# Designing a minibinder against regulatory protein AsnC

Our target is regulatory protein AsnC: MNSLDATDLKILLALIQDPRIQISELGDSLGVARNTAQNRVRRLIRAGVLNPGGREVDLEAVGYDVVAFITIEVSHRELDGVVSALRTIAQVLEVHEISGRGDVWCRMVATDTHNLQAALRQVLRIKGVIRTETVLALHTHIPYRTEPLISGLVKAAGN

We start from this minibinder: SERKIYEAIRGEFTAEALQDDEGFIAAPYTIYKNGKILIVHFKADSEKDAEEKIESYYEEYKKSN

Computed backbone of the complex, before any changes:
């Protein structure tokens, strides 16, 4: 969190750019000893700064062509139960409690419009869900990414 | 199996209420707002409740357009 130094930030950037980089190669590229790089990476993982490595899956390529953003209005005192139920729905990719219109926002994927409607009915049947409002992503111009932000932090740390 | 228990069609606003064999009432409807689709679903306790919720939403929709 607030103890990241320039070397930590450069490690994060390098791992974003080349997730399969070897520790010795990482150390060489940063001008630090292998053990130093290794200990830094381990600390970043333990601290929860660096998430466990996994390959990203292109869900459209797997057949999930529809992306929907859903705002959910929830009955008083039912929020925790609704979030718990949403967690069990595989097509729900992320869930946020929100401060704006509605109470919960989530991102969902579906194979087609019929599959989307089925998933939306599943959400609607959750105890405590009053109403959902759904918009579709017509085109994804910028997918989720962290590299430009971390790159900027690296630059700032070098000044 | 679902049956339609209420319907409202007003220009680009199209809404219906459907009831399944277990008595569950869902009011799925699609709205074109500024040329884009908005999908709204809510529960209703009866045909009258569904009508009131659909008509109330339509009044809010008119204010936005």
């Amino acid at each position: 969190m607030n103890s990241l130094d320039a070397t930590d930030l450069k490690i994060l950037l390098a791992l974003i750019q080349d997730p399969r980089i070897q520790i010795s190669e990482l150390g060489d590229s940063l001008g630090v000893a292998r053990n130093t790089a290794q200990n830094r990476v381990r600390r970043l993982i333990r601290a929860g700064v660096l998430n466990p490595g996994g390959r990203e899956v292109d869900l459209e390529a797997v057949g999930y062509d529809v992306v929907a953003f859903i705002t959910i209005e929830v009955s008083h005192r039912e929020l925790d139960g609704v979030v718990s139920a949403l967690r069990t729905i595989a097509q729900v990719l992320e869930v946020h409690e929100i401060s704006g219109r509605g109470d919960v926002w989530c991102r969902m994927v579906a194979t087609d419009t019929h599959n989307l409607q089925a998933a939306l009915r599943q959400v609607l049947r959750i105890k405590g869900v009053i109403r959902t409002e759904t918009v579709l992503a017509l085109h994804t111009h910028i997918p989720y990414r962290t590299e430009p932000l971390i790159s900027g932090l690296v630059k700032a740390a070098g000044n | 199996s679902e049956r339609k228990i209420y319907e409202a069609i007003r220009g680009e606003f199209t809404a219906e209420a459907l009831q399944d064999d277990e008595g569950f009432i869902a009011a799925p409807y699609t709205i074109y707002k500024n040329g884009k689709i908005l999908i709204v679903h809510f529960k209703a306790d009866s045909e009258k409740d569904a009508e009131e919720k659909i008509e109330s939403y339509y009044e809010e929709y008119k204010k936005s357009n």

The structures and the effect of every sequence change are inferred from computer predictions, not measured.

## The target's loop and nearby arginines

We begin with K43F in the binder. Judged against the starting design, our incumbent, this mutant's predicted hold on the target is looser. K43 hydrogen-bonds to the target's backbone at L124, I126 and V129 and lies against L124 and R125. With phenylalanine, the binder cannot be placed reliably. Lysine's amine suits the carbonyls exposed where a helix ends, so the likely problem is a ring that cannot donate those bonds.

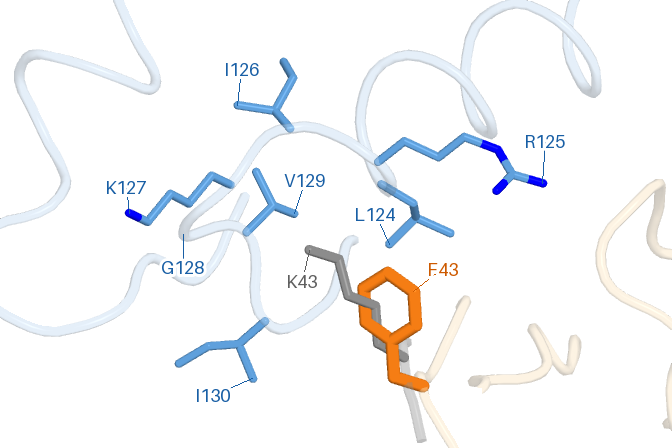
K43F beside target residues L124 to I130, with the old side chain gray, the new one orange and the target's residues blue. Each close-up shows one of several predicted models, with close polar atoms joined by dashes; the description keeps to bonds found in a majority of the models.

Next we pair E12G with L18F and find essentially no change in predicted affinity. Binder position 12 makes no lasting contact either way. F18 rests on the target's R121, which leucine only grazed. Meanwhile the binder's I25 picks up target L124, and its F24 lets go of L124 and R125. These shifts may cancel, and we keep the incumbent.

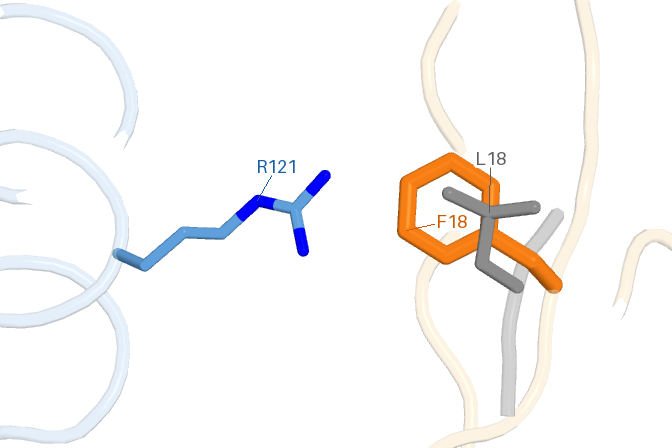
L18F beside the target's R121.

I39K with K43L leaves us a weaker binder, by prediction. I39 had a backbone hydrogen bond to the target's T134, and K43 held the loop, but the mutant has no dependable arrangement to compare. Losing the amine at 43 is again a plausible cause, though we cannot separate the two replacements.

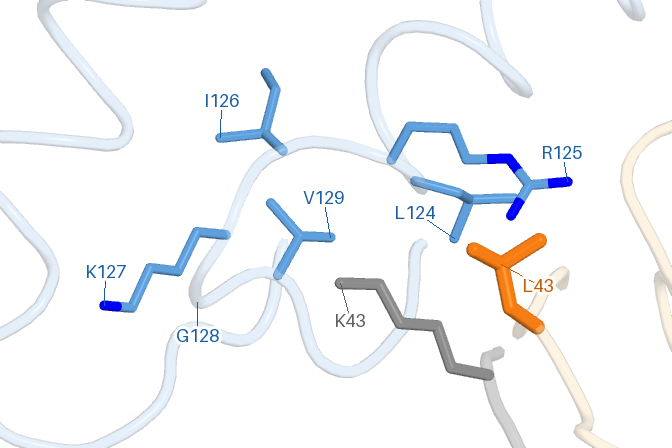
K43L beside target residues L124 to V129.

As for F24Q with F42E, modelled binding is about the same. Q24 gives up the ring's contacts with target L124 and R125, while E42 stays against target R131 and adds a salt bridge to it. The binder also loses E22's salt bridge to R125 and V40's contact with E133. The new charge pair may offset those losses, but neither replacement is carried forward.

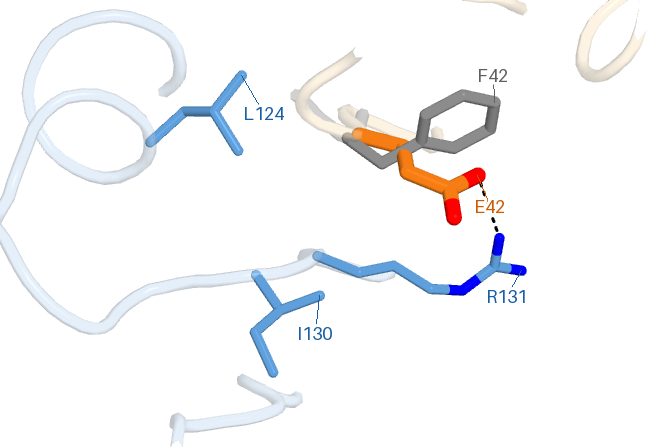
F42E with the target's L124, I130 and R131.

## The paired strands and their surroundings

Introduced into the incumbent, Y32R and I39Y produce a predicted gain in binding. Binder position 32 has no steady partner before or after. Y39 keeps the backbone bond to target T134 and also reaches L136. A large ring covering a leucine beside the paired strands is the natural explanation, although this mutant does not isolate it. Both replacements enter the new incumbent.

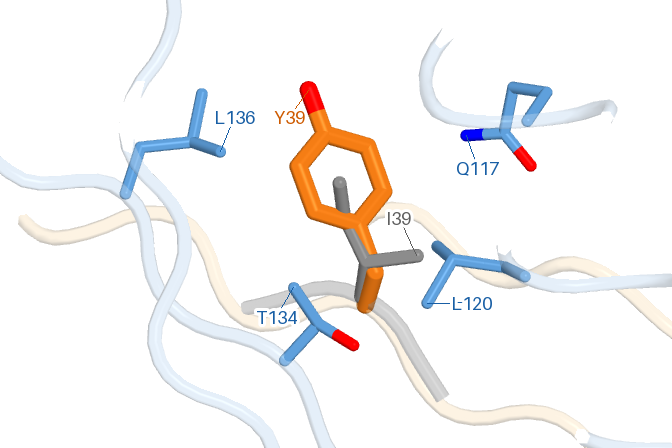
I39Y among the target's Q117, L120, T134 and L136.

Now we modify the binder through Y57R, and its expected affinity falls. Y57, on the binder's helix, only brushes the target's R131, yet with arginine the docking becomes uncertain. That light contact explains little. Repulsion between the arginines may contribute, as may the loss of the tyrosine itself.

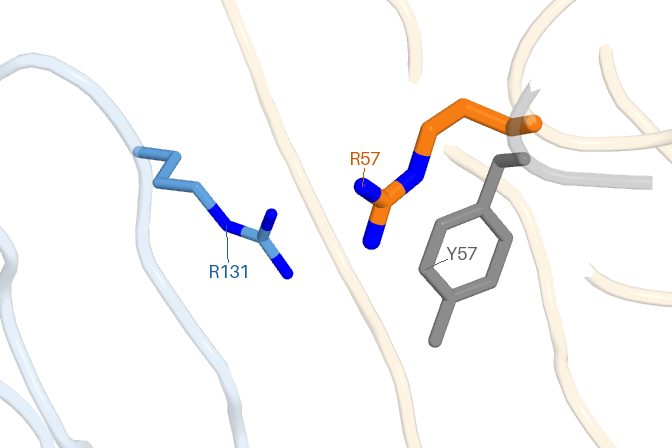
Y57R beside the target's R131.

Against the incumbent, the P28S mutant's predicted grip is far firmer. Neither proline nor serine here makes a lasting contact with the target. Elsewhere, binder F24 regains target L124, a contact lost when Y32R and I39Y came in. Binder A26 settles on target R121 and binder Y29 hydrogen-bonds to target R131, while K43 loses a backbone bond to target I130. Proline lacks a backbone NH and often distorts a strand, so serine probably lets the sheet sit better. We carry it forward.

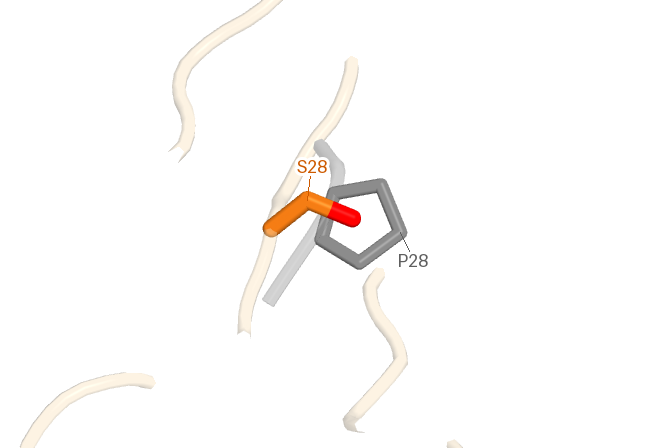
P28S, with no target residue near enough to draw.

Testing E2W with T14S, we get a gain in computed affinity. E2 lay against the target's R121 and formed a salt bridge with it; W2 keeps the contact without the charge pair. Binder position 14 has no steady contact in either form, and Y29's hydrogen bond to target R131 disappears. Tryptophan's broad face may suit arginine's flat guanidinium group, but we cannot rule out a contribution from S14. Both join the incumbent.

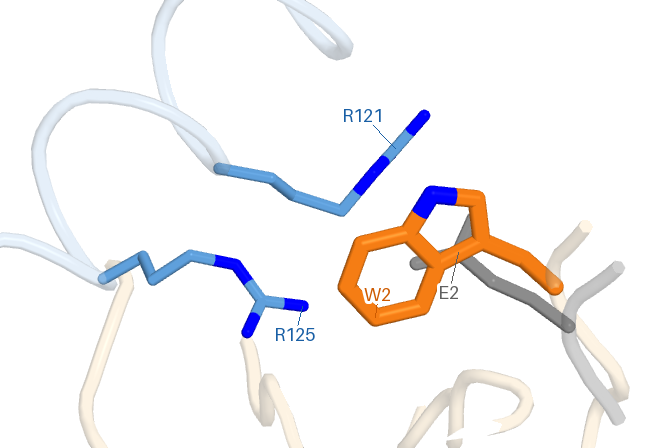
E2W with the target's R121 and R125.

Y39N with F42W makes for a weaker binder in the prediction. In this incumbent, Y39 lies against the target's L116, T134 and L136, whereas asparagine retains only the backbone bond to T134. W42 sits on target R131 as phenylalanine did, and K43 loses its bond to the backbone of target L124. The lost nonpolar cover at 39 looks the likeliest cost, though W42 may share the blame.

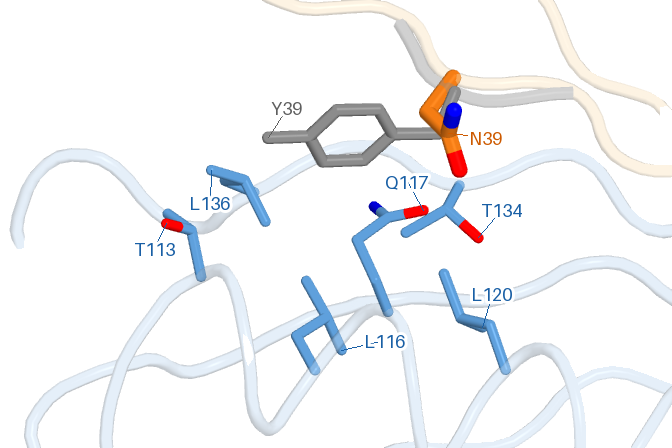
Y39N among target residues including L116, T134 and L136.

When we turn to A26E with V40E, predicted binding suffers badly. A26 was tucked against target R121, and V40 lay across target R131 and E133. The mutant yields no trustworthy placement. Glutamates near arginines sound attractive, but one may be crowded at 26 and the other repelled by E133. Glutamate also favors a strand less than valine does.

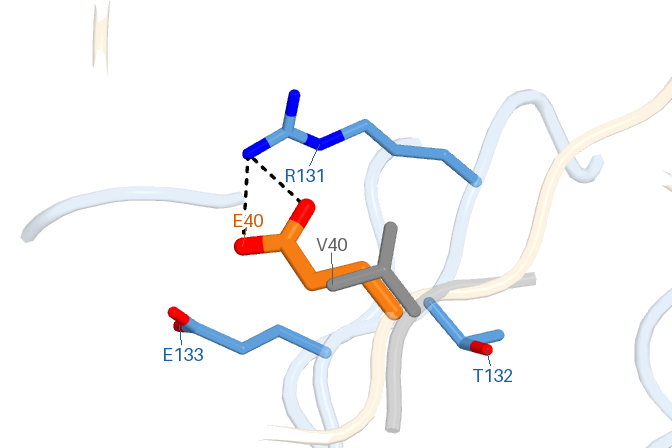
V40E opposite the target's R131, T132 and E133.

## The target's helix and the adjoining strand

Put into the incumbent, D20W and Y39Q produce a loss in modelled binding. W20 trades a salt bridge with target R125 for simple contact. Q39 keeps the backbone bond and adds a hydrogen bond to target Q117, but gives up tyrosine's packing against L116, T134 and L136. Binder E22 also loses its bridge to R125, and binder L18 leaves R121. One new hydrogen bond apparently cannot repay all that.

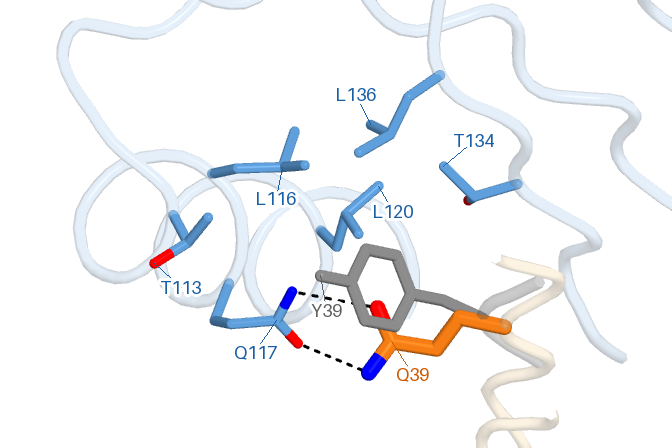
Y39Q among target residues including L116, Q117, T134 and L136.

We alter the binder through F24S and Y57M, and its predicted affinity falls steeply. F24 covered target L124 and R125, and Y57 by now both rests on target R131 and hydrogen-bonds to it. Neither successor holds a contact, though binder W2 gains one with R125. Since F24 was replaced earlier without net cost, albeit alongside F42E, we might suspect that Y57 matters considerably here.

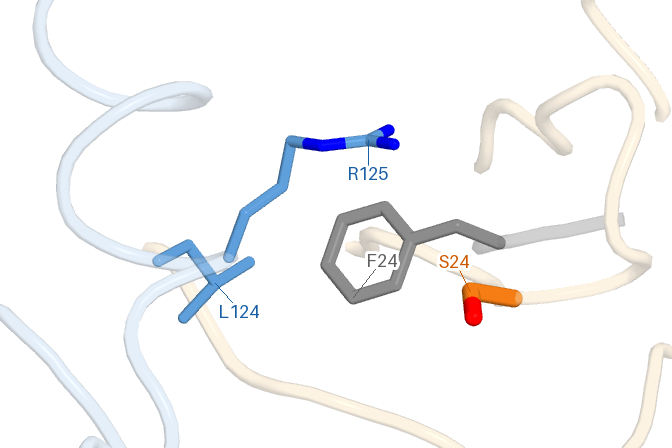
F24S beside the target's L124 and R125.

Compared with the incumbent, the mutant carrying Y29I and L38Y has a looser computed hold. I29 loses a faint touch on target R131. Where L38 only skimmed the target's strand, Y38 lies on E133 and V135 and hydrogen-bonds to E133, and binder K36 reaches target L138. But Y39 comes off target L136, and Y57 loses its hydrogen bond to R131. The new contacts seem to come at the expense of more useful ones.

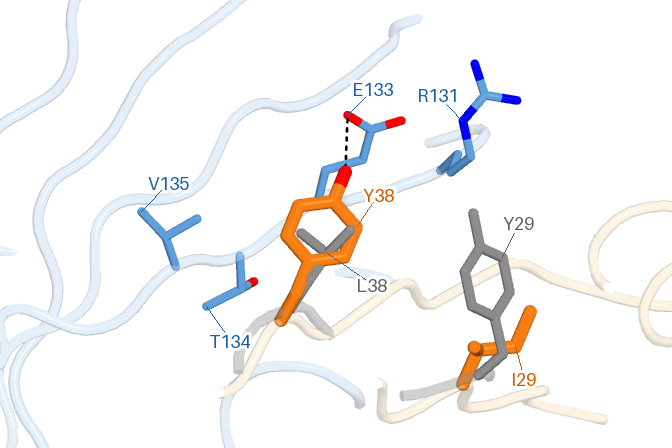
L38Y and Y29I with the target's R131, E133, T134 and V135.

Take E22W with H41F, and we see a loss in predicted affinity. W22 forfeits the salt bridge to target R125 and finds no steady substitute. H41 hydrogen-bonded to target Q117 and nestled against L120 and L124. F41 keeps the backbone bond to target T132 and touches Q117, L120 and R121, but lacks both the Q117 bond and the L124 contact. Either replacement could be responsible, since each removes a polar interaction.

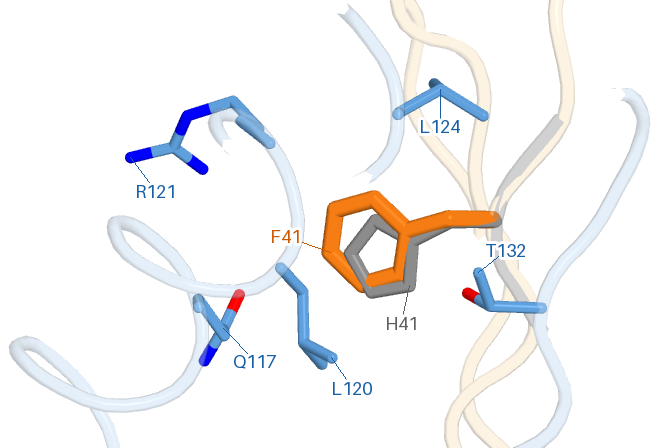
H41F among the target's Q117, L120, R121, L124 and T132.

## Where the target's helix meets its loop

F24D with K43Y leaves a binder predicted to be far weaker. D24 no longer holds target L124 and R125, and the lysine's hydrogen bonds are gone. The binder docks differently, with Y43 against the target's L138. That suggests the original pair helps set its position on the target.

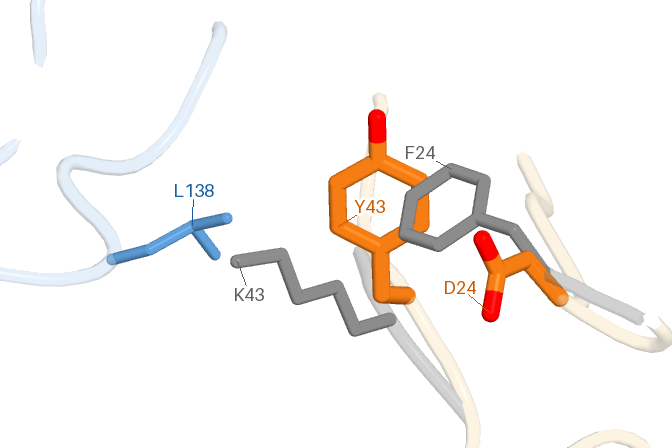
K43Y and F24D with the target's L138, the old binder laid onto the new pose.

With K43D alone, computed binding suffers. Aspartate merely grazes target L124, V129 and I130, making none of lysine's hydrogen bonds, and binder H41 slips off L124. A short, negative side chain is a poor partner for backbone carbonyls. Every replacement tried at 43 is consistent with a need for lysine's reach and positive, hydrogen-donating tip.

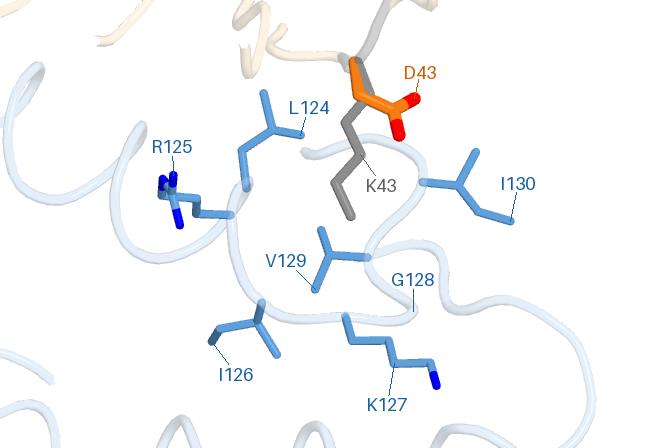
K43D beside target residues L124 to I130.

Brought into the incumbent, F24M and A26W produce a predicted loss in binding. W26 extends beyond alanine's contact with target R121 to cover L124 and R125, which M24 vacates, and binder E60 gains a salt bridge to target R131. However, the binder loses L18's contact with R121, Y39's with L116 and H41's hydrogen bond to Q117. Perhaps the bulky ring props the sheet away from the target's helix.

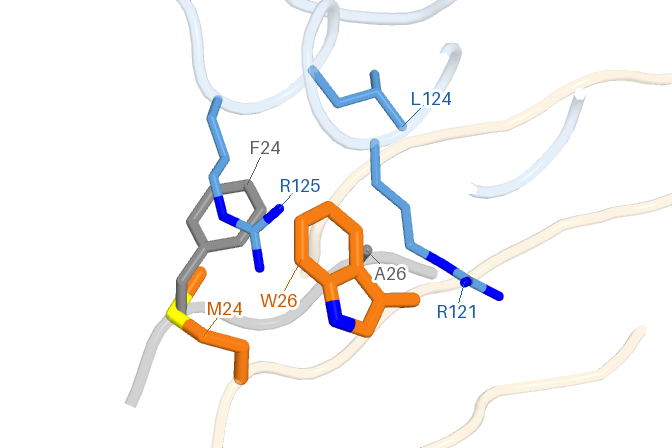
A26W and F24M against the target's R121, L124 and R125.

## Both faces of the paired strands

We change the binder through L38V and Y57L, and its expected affinity drops sharply. V38 sits against target E133 and V135, which leucine only skimmed. L57, though, loses both the packing and the hydrogen bond that tyrosine offered target R131. As position 38 gains contact, the missing tyrosine is our leading suspect.

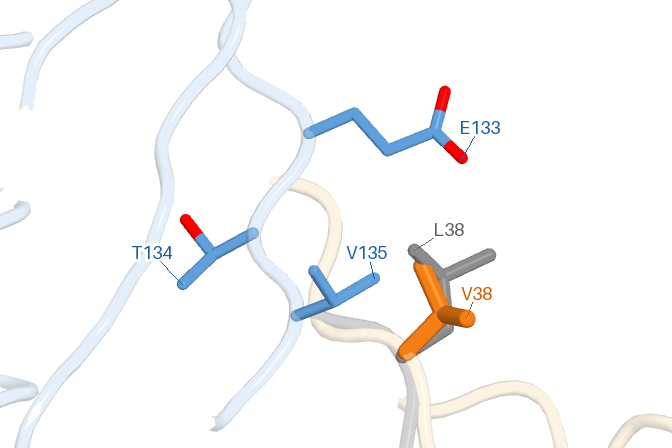
L38V opposite the target's E133, T134 and V135.

Set against the incumbent, the mutant with H41R and Y57E has a far looser predicted hold. R41 retains the contacts with target L120 and L124 and the backbone bond to T132, but loses the Q117 bond and brings a positive charge close to R121. E57 exchanges tyrosine's contacts for a salt bridge with target R131. Binder A26 also leaves R121, and Y39 leaves L116. Repulsion and lost packing plausibly outweigh the new bridge.

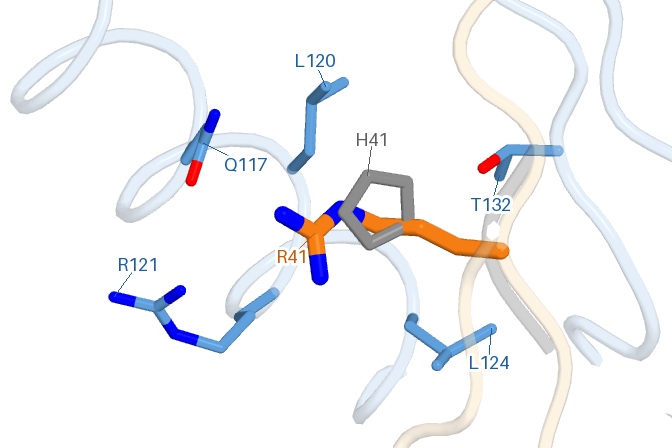
H41R among the target's Q117, L120, R121, L124 and T132.

## The interface as a whole

Our best design carries E2W, T14S, P28S, Y32R and I39Y. It is predicted to bind far better than the start, and its interface is modelled with confidence.

Here is its sequence: SWRKIYEAIRGEFSAEALQDDEGFIAASYTIRKNGKILYVHFKADSEKDAEEKIESYYEEYKKSN

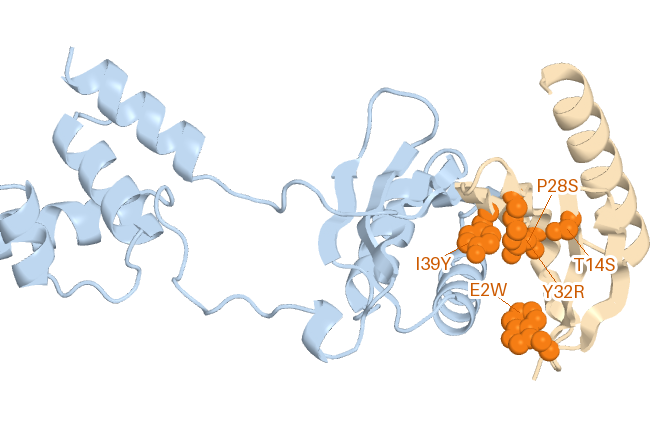
The whole final complex, with the target pale blue, the binder pale orange and the side chains that differ from the start as orange spheres.

So what does this target want? The predictions favor a binder strand that pairs with its own, through backbone bonds from binder positions 39 and 41 to target T134 and T132. Along that strand they favor an aromatic ring at 39 to cover target L116 and L136, histidine at 41 to meet Q117, L120 and L124, and lysine at 43 to hydrogen-bond where the helix becomes a loop. On the other face, the binder's V40, F42 and Y57 gather around target R131, with the tyrosine supplying both a ring and a hydrogen bond.

Over the target's helix, the favored design puts W2, L18 and a small A26 against R121. Its acidic D20 and E22 pair with target R125, and its F24 covers L124 and R125, although that ring was dispensable in one combination. Behind the interface, serine in place of proline at binder position 28 gives the largest predicted gain.

The predictions argue against replacing the binder's K43 or Y57. With less certainty, because the replacements came in pairs, they also disfavor smaller polar residues at 39, bulk or charge at 26, glutamate at 40, arginine or phenylalanine at 41, and tryptophan in place of the acids facing R125. They tend not to reward a new contact when it costs the established ones.